Reading nanobody mutations against a dinitrogenase iron-molybdenum cofactor protein

The surface this nanobody covers is made of strands, a helix end and the neighbouring loops of a dinitrogenase iron-molybdenum cofactor protein from Spirochaetota. It combines a hydrophobic patch with several acidic side chains and stretches of exposed backbone. Every structure and binding outcome here is computed, not measured.

Target sequence: MEQKKMKIAFPSNDRKHVEEHFGHAKEFVFCTLENGKVEATEYVTPPAHAPGVIPAFVHEQGASAIITGGMGGMAVDIFKGHGIDVILGATGTIEENLETFIKGDLESTGSVCDHSHDHG

Starting nanobody: QLQLVESGGGLVQPGGSLRLSCEASGFSVRIAIMYWYRQAPGKQRELVAFIKFLGIIDYADSVKGRFTISRDNAKNTVYLQMNSLRPEDTAIYYCAKRLRRRGKRYLYWGKGTPVTVSS

Computed backbone of the complex, before any changes:
Amino acid sequence: MEQKKMKIAFPSNDRKHVEEHFGHAKEFVFCTLENGKVEATEYVTPPAHAPGVIPAFVHEQGASAIITGGMGGMAVDIFKGHGIDVILGATGTIEENLETFIKGDLESTGSVCDHSHDHG
Amino acid sequence: QLQLVESGGGLVQPGGSLRLSCEASGFSVRIAIMYWYRQAPGKQRELVAFIKFLGIIDYADSVKGRFTISRDNAKNTVYLQMNSLRPEDTAIYYCAKRLRRRGKRYLYWGKGTPVTVSS
Repeated sequence: MEQKKMKIAFPSNDRKHVEEHFGHAKEFVFCTLENGKVEATEYVTPPAHAPGVIPAFVHEQGASAIITGGMGGMAVDIFKGHGIDVILGATGTIEENLETFIKGDLESTGSVCDHSHDHG
Repeated sequence: QLQLVESGGGLVQPGGSLRLSCEASGFSVRIAIMYWYRQAPGKQRELVAFIKFLGIIDYADSVKGRFTISRDNAKNTVYLQMNSLRPEDTAIYYCAKRLRRRGKRYLYWGKGTPVTVSS
């Protein structure tokens, strides 16, 4: 049976905008989607940044996707190793990105470190 | 790079079954909108089924109750189980992904897998 809920992580300093880099964010905003709607929003202070620590934290919070501006290729691999989908190139508000995601229109666009395989 | 590879098509007698597979690369089927379309000779491509994130599914009326779309997120693969096949199901079956470029929505298409239902 397919999961009926999905939790999405956003790095944010103001609980409104998506941060460009996940490792410097003051908080993570976790939005739970059900039936194409946001059913819950949680704000969690992440642990201190160190290799692998933030991806493990996001996994422990139950998120299956992270939406952020950019991310190094090694971090992308670590998130994927936890079963967390990574969407890059996000700007603007969490609300805007969620609306776009729900419509199926949110595409992962460009991380400088993500050139090596798919973009040449 | 995006890639969709369909397989599982073939020749089958009426009343038979086939399972089509669409293996995806370059994106996650879990968070995508995925489609099966078909194109019979001399006809336009038509929607057969779709699956969205969270398992939201719908079917064309002509296949409801006979076809089942599903996915395996670990294998990054979408399936179309086709039961009680009829000659009118004969077509090339295409897997597709919704994508957006320059503010417009498009479908990224696989190459298709042919299905022939014939006595």

Numbering runs sequentially along each chain and follows no antibody scheme. At the start, CDR1 lies across target Met6, Asp85, Ile87 and Phe101, CDR2 sits against target Leu33 and Phe101, and CDR3 meets target Lys103, Asp105 and Glu107. Each candidate is built from, and compared with, the best design so far, which I call the working design.

1. R30W replaces a CDR1 arginine that rests against target Met6, hydrogen bonds to the backbone of Ser64 and Gly83, and forms a salt bridge with Asp85. Relative to the working design, the mutation is predicted to make the interaction far weaker. No reliable bound arrangement emerges, so there are no new contacts to inspect. A bulky, neutral indole probably cannot replace a guanidinium group that supplies both a charge and several hydrogen bond donors.

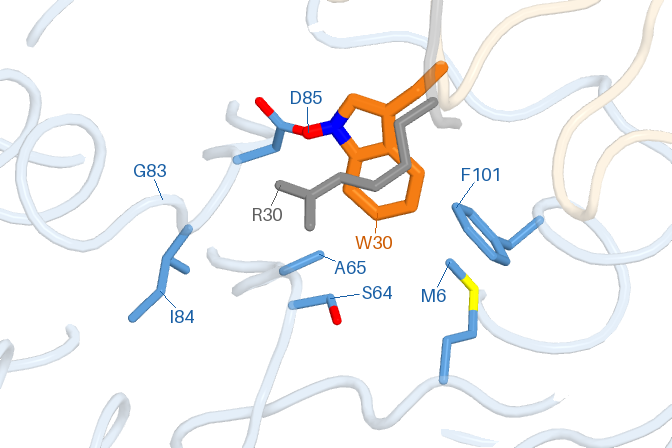
R30W near target Met6, Ser64, Gly83 and Asp85, with the old side chain gray, the new one orange and target residues blue. Dashes in these pictures mark polar contacts in a single prediction; some don't hold up in repeat predictions, and the text doesn't count them.

2. R98N shortens a CDR3 arginine that hydrogen bonds to the backbone of target Lys103. By the prediction, this is probably a worse binder, and Arg98 stays. The variant cannot be placed on the target with confidence. Asparagine can donate hydrogen bonds too, but it may lack the reach, and it offers no charge to the acidic loop nearby.

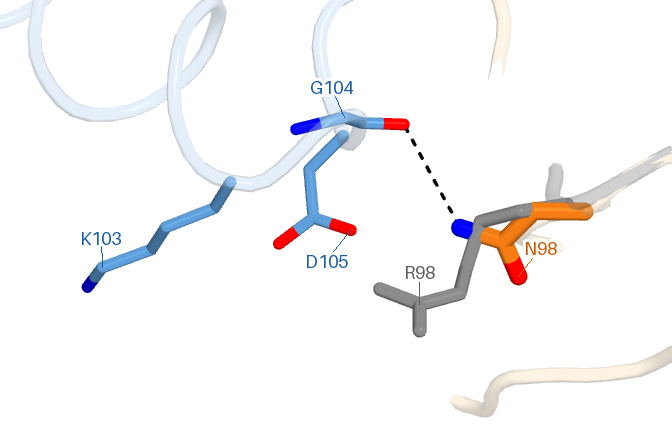
R98N beside target Lys103, Gly104 and Asp105.

3. F53I changes a CDR2 phenylalanine lying against target Phe101 and Ile102. Predicted affinity improves over the working design, so Ile53 is carried forward. It keeps the Phe101 contact, and the backbone of binder Arg100 gains a hydrogen bond to target Glu107. A smaller hydrophobic side chain may let the nanobody settle more comfortably against the helix end.

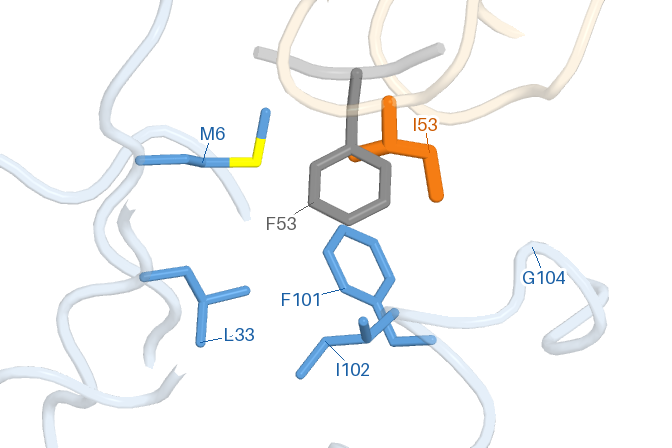
F53I among target Met6, Leu33, Phe101 and Ile102.

4. R30S and L99Q come together. Binder Arg30 engages target Met6, Ser64, Gly83 and Asp85, while Leu99 in CDR3 only grazes target Glu107. The pair is predicted to make the interaction much weaker than in the working design, and neither is kept. No trustworthy complex results. Losing the arginine's network is the likelier cause, though this candidate alone cannot separate the two mutations.

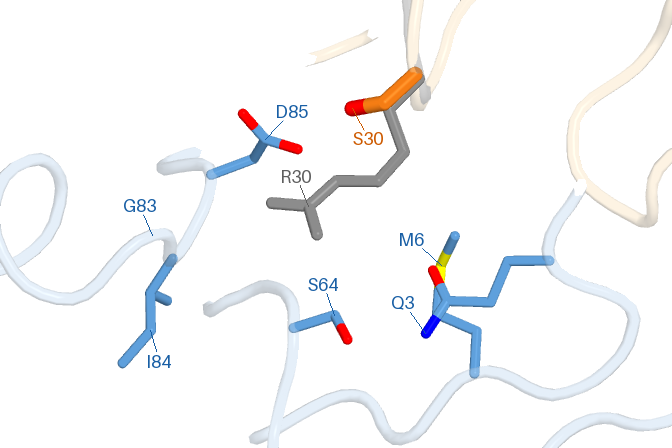
R30S laid onto the earlier design's pose, near target Met6, Ser64, Gly83 and Asp85.

5. R30L puts an aliphatic side chain where arginine touches target Met6 and makes its polar bonds to Ser64, Gly83 and Asp85. The modelling marks this as probably a far worse binder, and it is dropped. Its placement is uncertain. Leucine could in principle cover a methionine, so the result suggests that hydrophobic contact alone is insufficient here.

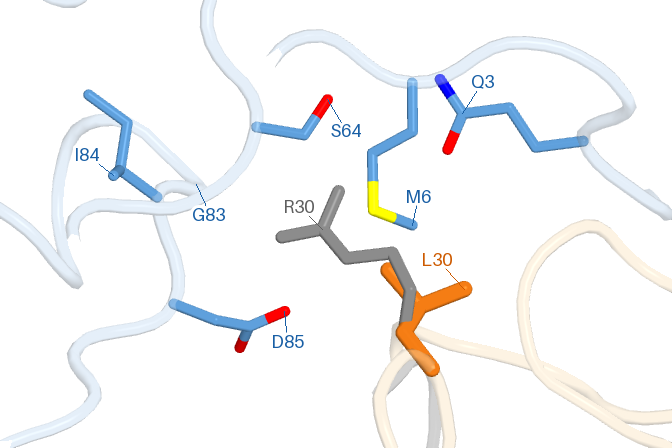
R30L superimposed on the earlier design's pose, with target Met6, Ser64, Gly83 and Asp85.

6. R30Y swaps the same arginine, with its Asp85 salt bridge and bonds to target backbone, for a ring bearing a hydroxyl. Computed affinity declines from the working design, so Arg30 remains. Tyr30 only brushes target Met6 and Asp85, and the backbone bond from binder Arg100 to target Glu107 disappears. A neutral hydroxyl seems a poor substitute for the charged group.

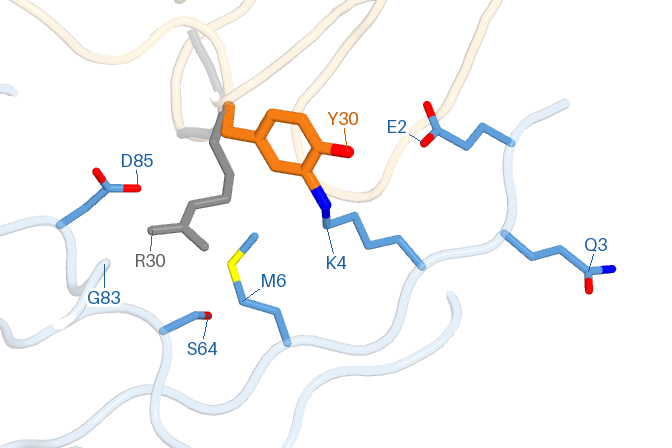
R30Y near target Met6, Ser64, Gly83 and Asp85.

7. I57H alters a CDR2 residue in glancing contact with target Glu2. Relative to the working design, the predicted interaction is neither clearly stronger nor weaker, and Ile57 stays. His57 makes no consistent contact with the target, so the position is probably too peripheral for this swap to matter.

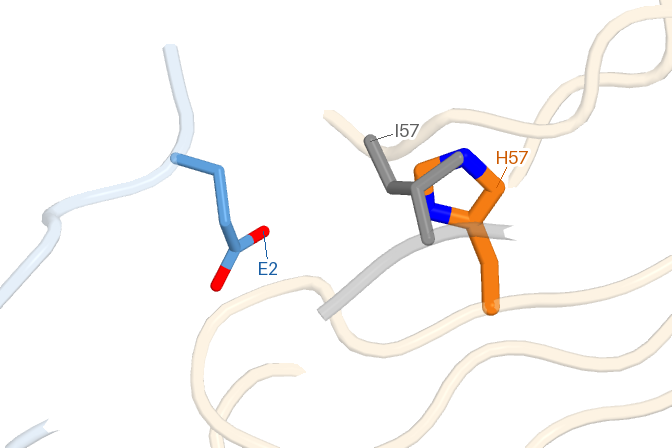
I57H beside target Glu2.

8. S28K and R98K introduce two lysines. Ser28 in CDR1 hydrogen bonds to target Asp85, and binder Arg98 now forms a salt bridge with target Asp105. This candidate is expected to be a much worse binder and is set aside. It yields no dependable pose. Lysine may be too long at position 28, or may miss arginine's bonding geometry at 98, but the blame cannot be assigned to either.

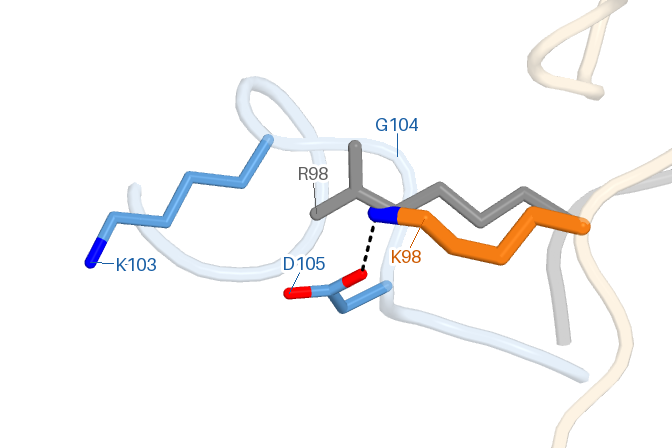
R98K with target Lys103, Gly104 and Asp105.

9. R30S, now alone, puts a small polar residue in place of the arginine that spans target Met6, Ser64, Gly83 and Asp85. Predicted affinity falls steeply from the working design, which is retained, and no convincing complex forms. Serine presumably lacks both the length and the charge needed. This mutation is enough to account for candidate 4, leaving the effect of L99Q unknown.

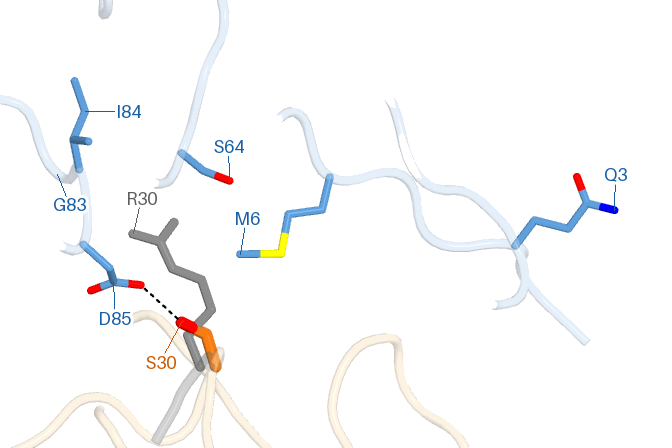
R30S near target Met6, Ser64, Gly83 and Asp85.

10. R100Y changes a CDR3 arginine that leans on target Asp105 while its backbone hydrogen bonds to Glu107. Relative to the working design, the mutation makes the modelled interaction stronger, and Tyr100 is adopted. Tyrosine keeps both contacts, so they do not explain the gain. One possibility is that a neutral residue eases charge crowding in a very basic CDR3.

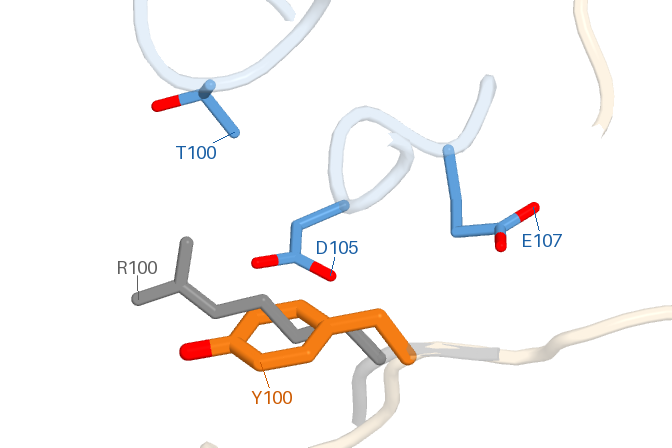
R100Y beside target Thr100, Asp105 and Glu107.

11. I33V trims one carbon from a CDR1 isoleucine that sits against target Gly104. The prediction is that this is probably a better binder, so Val33 joins the working design. The Gly104 contact persists. Because glycine has no side chain, the binder is meeting target backbone here, and a shorter residue may allow a closer fit.

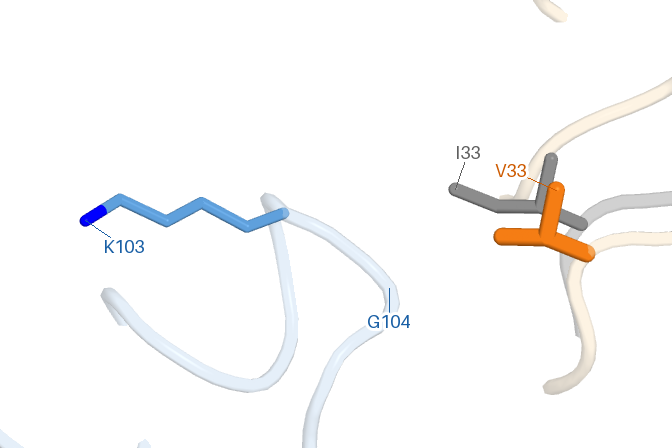
I33V next to target Lys103 and Gly104.

12. Y100Q replaces the binder tyrosine that contacts target Asp105 and bonds through its backbone to Glu107. Computed affinity shows no real departure from the working design, so Tyr100 stays. Gln100 preserves both contacts and adds a hydrogen bond to the Asp105 backbone. The ring appears dispensable, and the extra bond may do little more than replace one made to water.

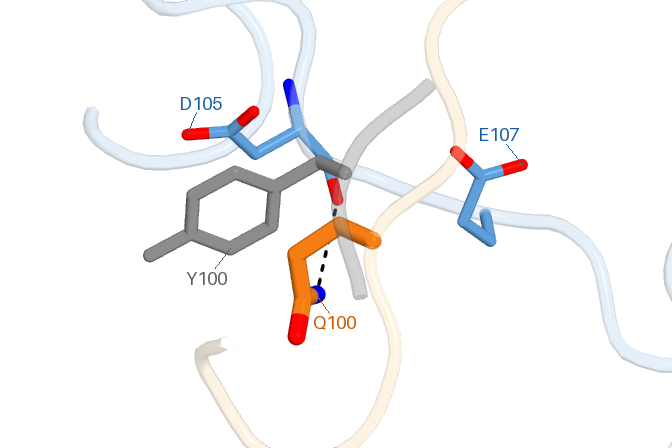
Y100Q with target Asp105 and Glu107.

13. I53L and Y100V change CDR2 and CDR3 at once. In the current model, binder Ile53 contacts target Phe101 and Ile102, while binder Tyr100 has its Asp105 contact and backbone bond to Glu107. Together the mutations are predicted to strengthen the interaction, and both are carried forward. Leu53 rests on Phe101 and Val100 on Asp105, without the Glu107 bond. The contacts offer no clear reason for the gain, and neither mutation can take sole credit.

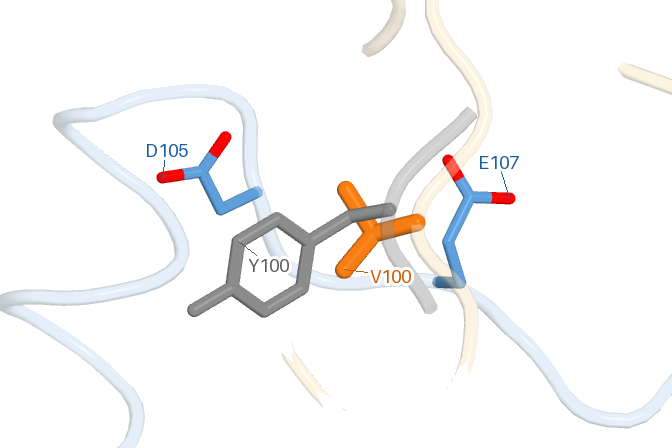
Y100V with target Asp105 and Glu107.

14. R105T removes a CDR3 arginine that forms a salt bridge with target Asp105 (the matching numbers are coincidental). As modelled, this is probably a far worse binder, so Arg105 is kept. Thr105 finds no stable partner, binder Val33 loses target Gly104, and binder Arg98 loses its bond to the target Lys103 backbone. The salt bridge likely helps hold this whole side of the interface in place.

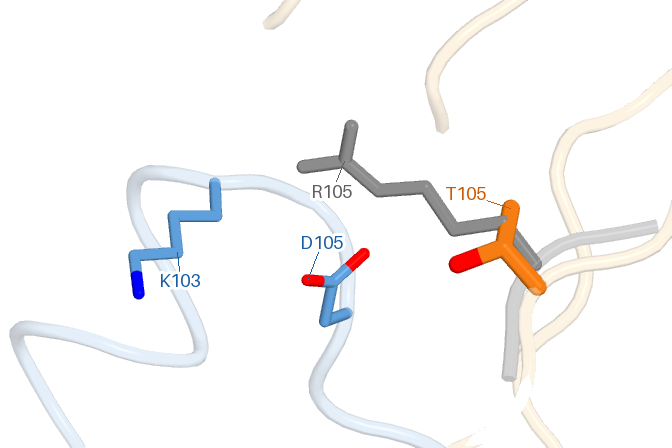
R105T near target Lys103 and Asp105.

15. V100R restores the original arginine where valine lies against target Asp105. Expected affinity declines from the working design, and Val100 stays. Yet Arg100 keeps that contact and adds an Asp105 salt bridge and a backbone bond to target Glu107, while binder framework Arg71 gains packing against target Glu2. The contacts therefore do not explain the decline. As in candidate 10, a neutral residue fares better, perhaps because binder Arg98 and Arg105 already pair with the same aspartate.

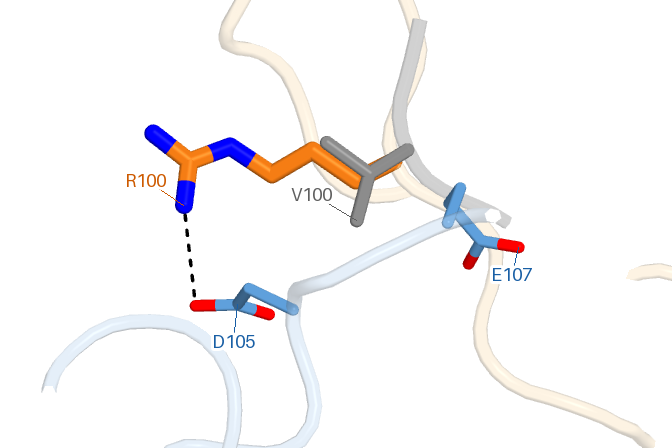
V100R beside target Asp105 and Glu107.

16. V33L lengthens the CDR1 side chain resting on target Gly104. Relative to the working design, it is predicted to make the interaction far weaker, and Val33 remains. The leucine still meets Gly104, but binder Gly55 loses its backbone-to-backbone hydrogen bond with target Gln3. With valine ahead of isoleucine as well, the likely reading is that space is tight and extra bulk shifts the nanobody.

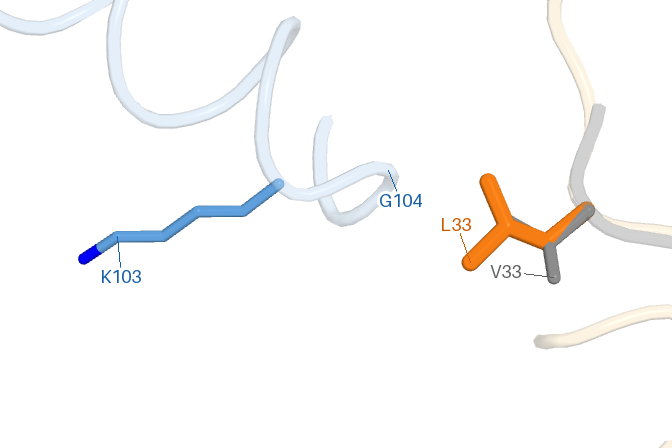
V33L next to target Lys103 and Gly104.

The best design overall is candidate 13, which differs from the start by I33V, F53L and R100V. It is predicted to bind far better than the starting nanobody, with a confidently modelled interface.

Final sequence: QLQLVESGGGLVQPGGSLRLSCEASGFSVRIAVMYWYRQAPGKQRELVAFIKLLGIIDYADSVKGRFTISRDNAKNTVYLQMNSLRPEDTAIYYCAKRLVRRGKRYLYWGKGTPVTVSS

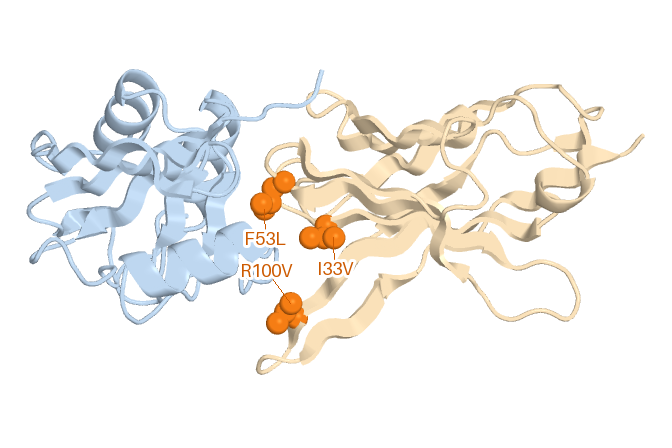
The whole final complex, with the target pale blue, the binder pale orange and the side chains changed by I33V, F53L and R100V as orange spheres.

For this target, the predictions favor arginine at specific binder positions. Arg30 joins target Asp85 to the backbone of Ser64 and Gly83, and tryptophan, tyrosine, leucine and serine all fare worse there. Binder Arg98 and Arg105 hold the region around target Asp105. The final model also pairs binder Ser28, Arg71 and Lys97 with target Asp85, Glu2 and Glu107 respectively, though none of these is tested alone.

Between those anchors, the predictions favor modest aliphatic side chains: valine at binder position 33 against target Gly104, and leucine or isoleucine at 53 against target Phe101. The unvaried binder Ile31 and Leu54 complete the packing. Position 100 does better uncharged, as valine, tyrosine or glutamine. The things to avoid are replacing the anchoring arginines, adding bulk at 33, keeping phenylalanine at 53, and placing another arginine at 100 just because it can form a salt bridge.